Interviewer: The target is a fimbrial protein from Escherichia coli: AACPLLLGKIKVLASEFDANNFTLNKGTAENIGFAIFLDDGTLTRMRPGLKTPLKDNGSGQYFLNLNAQYARTSGNPVTKGSVESTVTIKISAD

The starting nanobody is: QVQLVESGGGLVQAGGSLRLSCAASGSVFSDNVSGWYRQAPGKQRELVAAIGSRGNTNYADSVKGRFTLSRDNAKNTVYLQMNSLKPEDTAVYYCNVFVEEDYWGQGTQVTVSS

Structure prediction before any mutation:
């Protein structure tokens, strides 16, 4: 019988994301973080509990491509400072 | 502030083609994730096609092989070429770009008659 495609569940630490699923900034600038986009067949932002099909690179390896962009995390002005975030990712098969 | 203006929608018979355009008020597409969404009456808005800053593209399964997204950075414009249109493609199509927050166009109606 045919095996189903691998469906990957992404576990990220919720404590590393704000309520709108932007990353928290560990740097000194305020009101800014990152939006992390998936480009694996949909343009979905990374969030706790996300499930996504993993892409096979044709050699039996699976991958997840990510793109990070700055994001304003509130209606307040972004202040001067550094912008740095850490995202802890665990990928598991269902 | 980013303004997006869609054009190219209309009425077309099944099997036909349309080309949607989305012109931006500034040079935003080369550095930012952008794309097209659609919403049919009574349904949720869904992603149709997206293009990243590197030019990589992603498509909804329902449109793969029929729709092609492209970008002309010199004209600050993204395009959606829609071929082999089906009645289920009928929807309002919206252009989107994320520049620190989401910006949306006004929408352009695409109607595919059987």
């Amino acid at each position: 019988a045919a095996c189903p495609l691998l469906l990957g569940k992404i576990k990220v630490l919720a404590s590393e994301f704000d309520a709108n699923n932007f990353t928290l900034n560990k740097g000194t600038a305020e009101n800014i973080g990152f939006a992390i986009f998936l480009d694996d067949g949909t343009l979905t932002r990374m969030r706790p509990g996300l499930k996504t099909p993993l892409k096979d690179n044709g050699s039996g390896q699976y991958f997840l491509n990510l793109n990070a962009q700055y994001a304003r995390t509130s209606g307040n002005p972004v202040t001067k400072g550094s912008v740095e975030s850490t995202v802890t990712i665990k990928i598991s098969a269902d | 502030q980013v303004q997006l203006v869609e054009s190219g929608g209309g009425l077309v018979q099944a099997g036909g083609s349309l080309r949607l355009s989305c012109a931006a008020s500034g040079s935003v597409f080369s550095d930012n994730v952008s794309g097209w969404y659609r919403q049919a009456p009574g349904k949720q808005r869904e992603l149709v096609a997206a293009i990243g800053s590197r030019g990589n593209t992603n498509y909804a399964d329902s449109v793969k092989g029929r729709f092609t997204l492209s970008r002309d950075n010199a004209k600050n414009t993204v395009y959606l070429q829609m071929n082999s249109l089906k009645p289920e493609d009928t929807a309002v199509y919206y252009c989107n770009v994320f520049v620190e927050e989401d910006y949306w166009g006004q929408g352009t109606q695409v109607t595919v008659s059987s």

Designer: Every structure and outcome here is a computational prediction, and none comes from an assay.

Interviewer: Numbering sequentially along each chain, take the binder swaps D31R, E100D and D102N. This mutant and the starting design bind about equally: true or false?

Designer: False; it is predicted to bind worse. In the starting binder, our baseline, Glu100 in CDR3 lies against target Arg72, and their backbones share a hydrogen bond. Binder Asp31 in CDR1 grazes target Gln69, while binder Asp102 has no steady partner. The mutant cannot be placed reliably, and these swaps cannot be separated here.

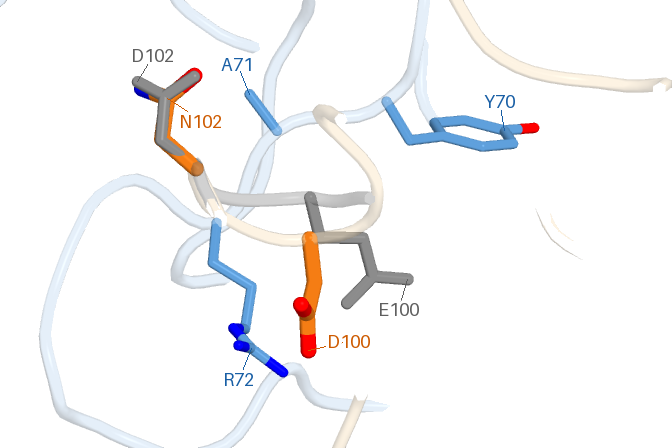
E100D and D102N overlaid on the baseline pose, with old side chains gray, new ones orange, and target Tyr70, Ala71 and Arg72 blue. In every panel, a dashed line is a polar contact in that particular model; only those that persist from model to model count as bonds in the text.

Interviewer: Is R54E with E100G neutral for binding?

Designer: No, it is predicted to be detrimental. Binder Arg54 in CDR2 has no stable contact to lose, whereas Glu100 pairs with target Arg72. No convincing binding mode emerges. Glycine may make CDR3 too flexible, though the charge reversal could also matter.

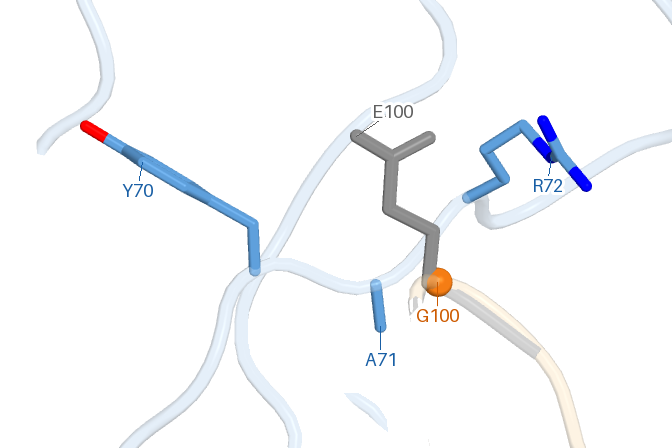
E100G overlaid on the baseline pose near target Tyr70, Ala71 and Arg72.

Interviewer: Any binding penalty from V33H, A50L and R54Y?

Designer: Yes, a predicted penalty. Binder Val33 in CDR1 rests on target Phe37 and Leu43, and binder Ala50 in CDR2 brushes that same leucine. Larger side chains could crowd this hydrophobic patch, but the mutant's placement is too uncertain to tell.

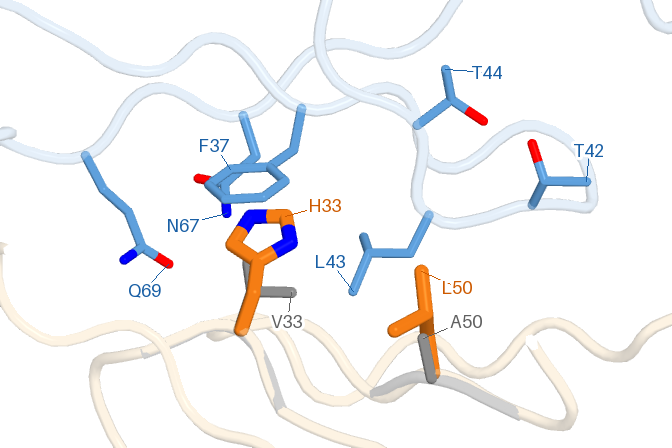
V33H and A50L overlaid on the baseline pose near target Phe37, Leu43 and Gln69.

Interviewer: Would N58G with E100A improve on the baseline?

Designer: No, it is modelled as a lateral change. Binder Ala100 keeps both the packing and the backbone bond with target Arg72, so glutamate's charge seems dispensable. In CDR2, Asn58's contact with target Thr42 gives way to a faint one with Gly41, while binder Ser53 gains a hydrogen bond to target Asn67. The baseline stays.

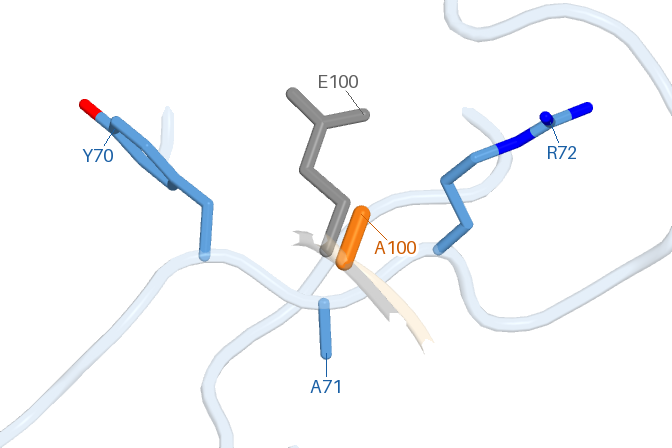
E100A beside target Tyr70, Ala71 and Arg72.

Interviewer: Claim: E100D alone leaves binding about the same. True or false?

Designer: False; predicted binding is worse, with no dependable pose. Aspartate keeps the charge but holds it closer to the main chain, where it may disturb the backbone pairing with target Arg72. Since alanine preserves that pairing, shortness alone is an unlikely explanation.

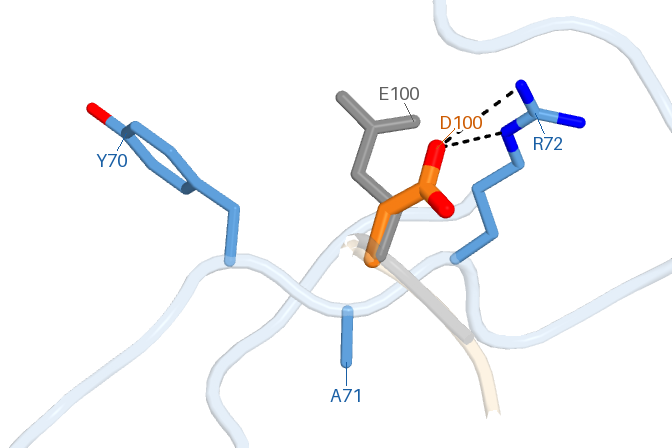
E100D with target Tyr70, Ala71 and Arg72.

Interviewer: Do N32P, R54K and F98Q add up to a neutral change?

Designer: No, they are computed to weaken binding. In the baseline's CDR3, Phe98 nestles among target Phe22, Ala35, Phe37, Gln69 and Ala71, while Asn32 in CDR1 hydrogen-bonds to Gln69. The mutant has no trustworthy placement. Polar glutamine seems a poor substitute for a ring in such greasy surroundings, but proline also removes the amide of binder Asn32, so no single swap takes the blame.

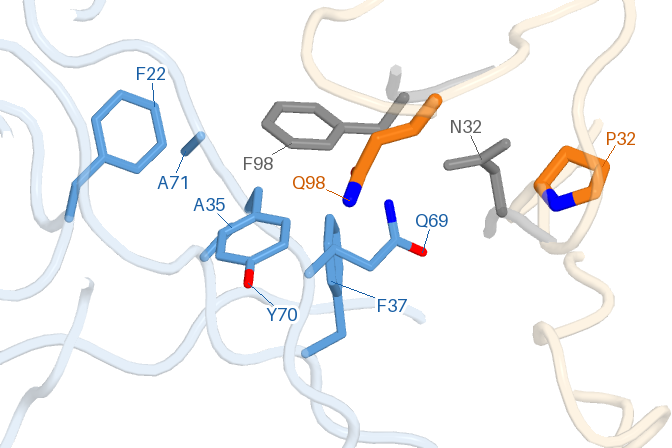
F98Q and N32P overlaid on the baseline pose near target Phe22, Ala35, Phe37, Gln69 and Ala71.

Interviewer: Is there a binding cost to F98L with E101D?

Designer: Yes, a cost is predicted. Both swaps trim a CDR3 side chain that engages the target: Phe98 fills that hydrophobic space, and Glu101 forms a salt bridge with target Arg72. The mutant finds no clear fit. Leucine may underfill the ring's space, or aspartate may fall short of the arginine.

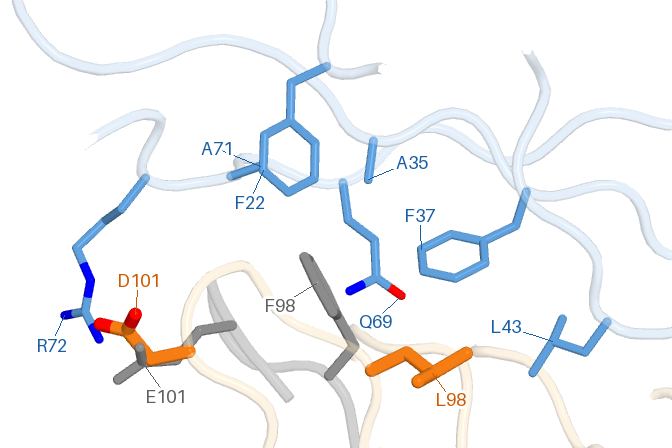
F98L and E101D overlaid on the baseline pose near target Phe22, Phe37, Ala71 and Arg72.

Interviewer: Would trading the baseline for the mutant with V33P and I51M improve our hit?

Designer: Yes, it is a predicted improvement, and it becomes the baseline. Binder Pro33 lies against target Phe37 and Gln69, giving up valine's contact with Leu43 and its backbone bond to Gln69. In CDR2, Met51 just reaches target Leu43, where isoleucine had no lasting contact.

The surroundings adjust too. Binder Phe98 loses its backbone bond to target Gln69, while binder Asp31 gains one. Binder Ser53 now bonds to target Asn67, and binder Glu100 meets target Tyr70. Proline restricts the backbone and may hold CDR1 in a suitable shape, though methionine could contribute.

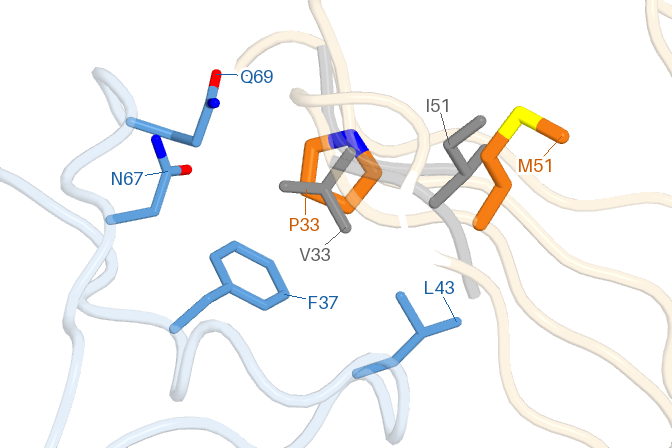
V33P and I51M with target Phe37, Leu43, Asn67 and Gln69.

Interviewer: Claim: the P33G mutant and this new baseline bind about equally. True or false?

Designer: False; it is predicted to bind far worse, and its position on the target becomes uncertain. Glycine removes the ring that sits on target Phe37 and Gln69 and frees the backbone. Either the lost packing or the added flexibility could explain the drop.

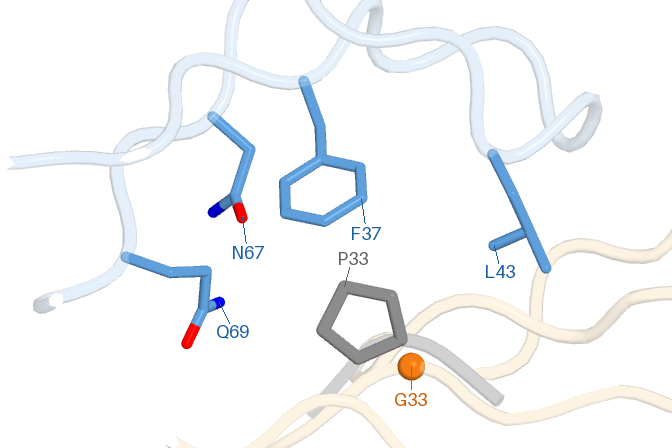
P33G overlaid on the baseline pose near target Phe37, Leu43, Asn67 and Gln69.

Interviewer: Is S34A with A50V neutral as far as binding goes?

Designer: No, it is modelled as strongly detrimental, with no credible complex. In the baseline, binder Ala50 sits against target Leu43, which Ser34 in CDR1 only skims. Branched valine may be too bulky there, in keeping with the earlier setback involving leucine at position 50. Neither enlargement comes alone, however, and serine's hydroxyl might help support the loop.

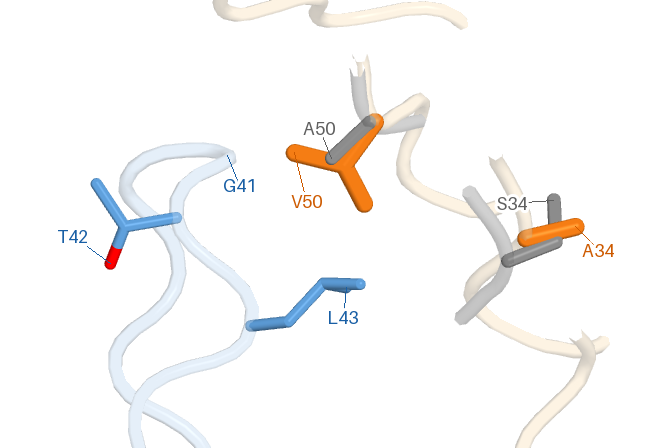
A50V and S34A overlaid on the baseline pose near target Gly41, Thr42 and Leu43.

Interviewer: Any penalty from P33L, S53H and R54K?

Designer: Yes, a large predicted one. All three binder positions are engaged in the baseline: Pro33 with target Phe37 and Gln69, Ser53 with target Asn67, and Arg54, by now, in a salt bridge with target Asp39. Lysine keeps the charge, while leucine and histidine add bulk where compact residues fit. Crowding is plausible, but without a reliable pose it remains a guess.

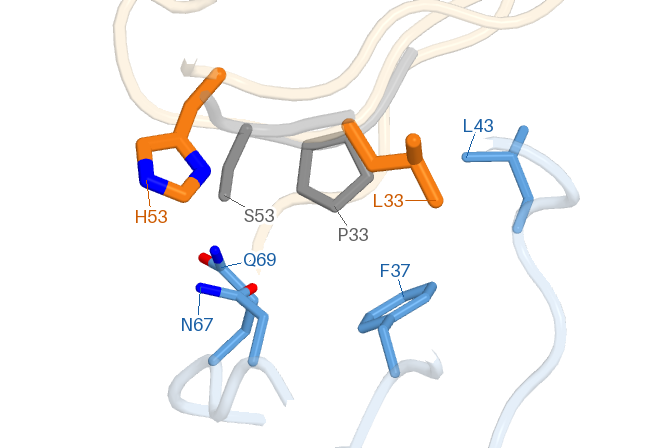
P33L and S53H overlaid on the baseline pose near target Phe37, Leu43, Asn67 and Gln69.

Interviewer: Would moving to the E100M mutant improve our hit?

Designer: Yes, computed binding improves, and this is the new baseline. Binder Met100 keeps glutamate's contacts with target Tyr70 and Arg72, including the backbone bond, and adds target Ile32 and Ala71. A long, flexible, nonpolar side chain apparently suits this surface better than a carboxylate does. Over in CDR2, binder Asn56 also gains a hydrogen bond to the backbone of target Asp39.

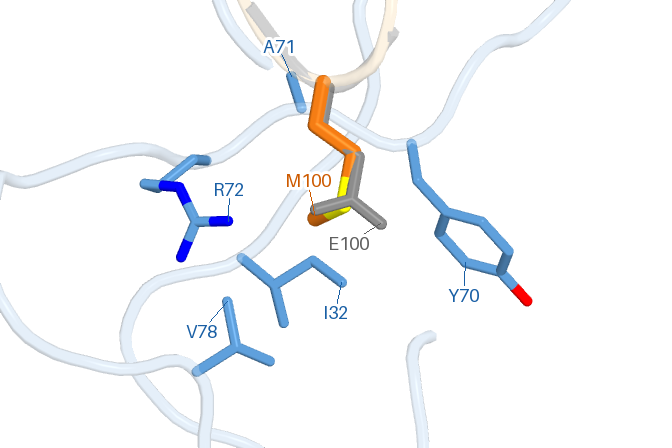
E100M with target Ile32, Tyr70, Ala71, Arg72 and Val78.

Interviewer: Claim: the mutant with R54Y and T57V binds about as well as the baseline. True or false?

Designer: True, they are predicted to be about equal, so the baseline stays. Binder Tyr54 leans on target Asp39 in place of arginine's salt bridge. Also in CDR2, Val57 loses threonine's glancing contact with target Gly41. The salt bridge therefore looks replaceable, at least in this combination.

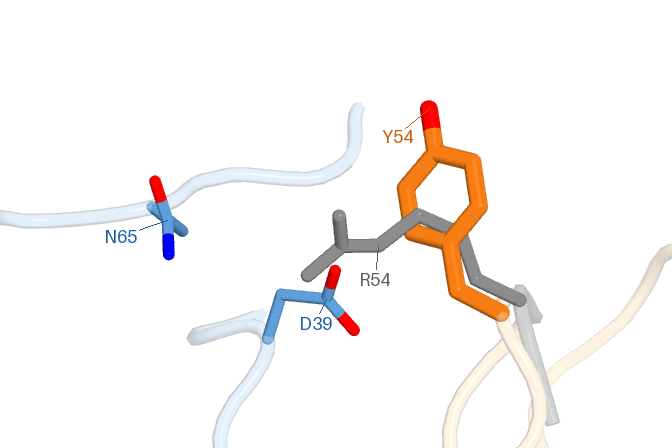
R54Y with target Asp39 and Asn65.

Interviewer: Is N96I a neutral change?

Designer: Yes, it is modelled as neutral, and it is not carried forward. This binder position in CDR3 only grazes target Leu43, whether it holds asparagine or isoleucine. Extra hydrophobicity probably earns little unless the side chain covers more of the target.

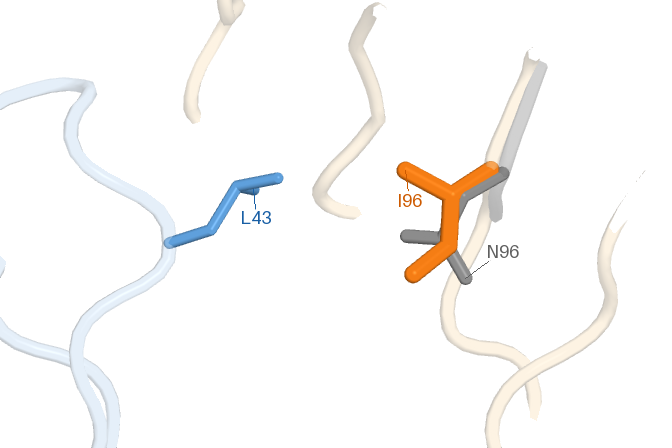
N96I beside target Leu43.

Interviewer: Any binding penalty from D31R, R54S and T57K?

Designer: None; it is a predicted bonus, and all three swaps join the baseline. Binder Arg31 keeps the backbone bond to target Gln69 despite the reversed charge. Binder Ser54 replaces the salt bridge to target Asp39 with a hydrogen bond, and binder Lys57 lightly touches target Asp40 as well as Gly41.

Nearby, binder Asn32 gains a hydrogen bond to target Gln69, and binder Asn56 settles against target Asp40. A small polar residue and a neighbouring positive charge may suit this acidic loop, but no swap is isolated, so the credit belongs to the set.

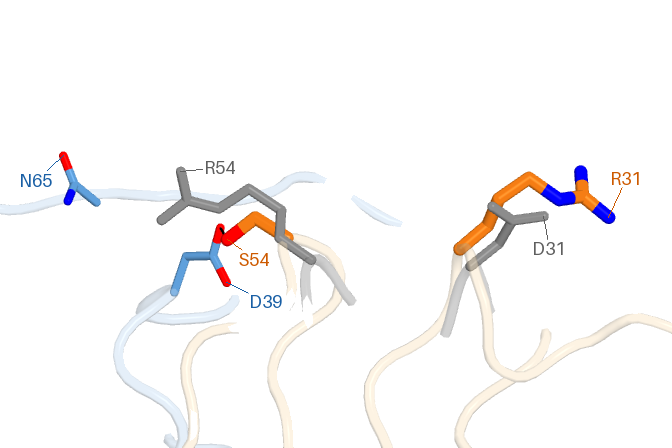
R54S and D31R, shown with target Asp39 and Asn65.

Interviewer: Would replacing the baseline with the P33V and M100L mutant improve our hit?

Designer: No, it is a large predicted setback. Binder Val33 recovers its contact with target Leu43, and the backbone bonds to target Gln69 revert to the starting pattern: binder Val33 and Phe98 make them, while Arg31 loses its own. Binder Leu100 keeps the backbone bond with target Arg72 but no longer packs against it or reaches target Ile32. Losing proline's rigidity, methionine's reach, or both may be responsible.

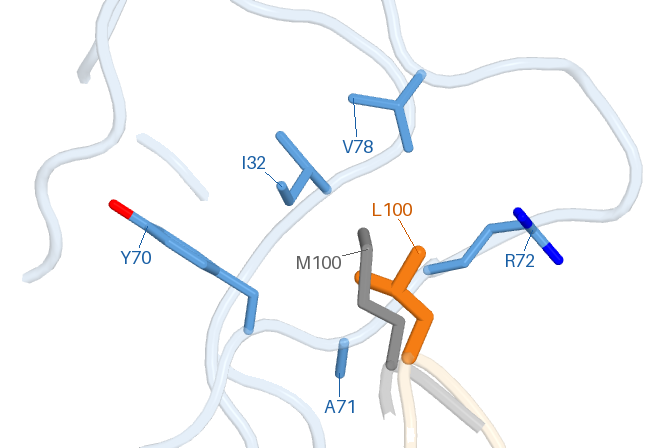
M100L with target Ile32, Tyr70, Ala71, Arg72 and Val78.

Interviewer: Which design comes out best overall?

Designer: The one carrying D31R, V33P, I51M, R54S, T57K and E100M. It is predicted to bind far better than the start, with a confidently modelled interface. Its sequence is: QVQLVESGGGLVQAGGSLRLSCAASGSVFSRNPSGWYRQAPGKQRELVAAMGSSGNKNYADSVKGRFTLSRDNAKNTVYLQMNSLKPEDTAVYYCNVFVMEDYWGQGTQVTVSS

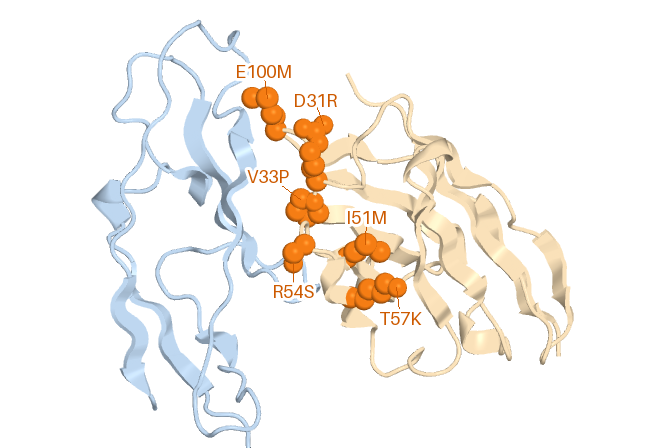
The whole final complex, with the target pale blue, the binder pale orange, and side chains that differ from the start as orange spheres.

Interviewer: So what does this target want from a binder?

Designer: The predictions favor a closely fitted nonpolar centre. On the binder, that means aromatic Phe98 against target Phe22, Ala35 and Phe37, and compact, rigid Pro33 against target Phe37 and Gln69. At binder position 100 they favor long, unbranched methionine, which reaches target Ile32 while its backbone pairs with Arg72.

Polar contacts surround that centre. Binder Asn32 and the backbone of Arg31 bond to target Gln69, binder Ser53 to target Asn67, and binder Ser54 and Asn56 to target Asp39, while binder Glu101 forms a salt bridge with target Arg72. Binder Ala50 and framework Tyr37 cover target Leu43, and binder Asn58 rests on target Gly41 and Thr42.

The clearest things to avoid in the binder are glycine at 33 and aspartate at 100, each predicted to hurt on its own. Added bulk at 33, 50 or 53 and replacements for Phe98 also look unfavorable, though that evidence comes only from combined swaps. Binder positions 54, 57 and 96 appear to leave more room for variation.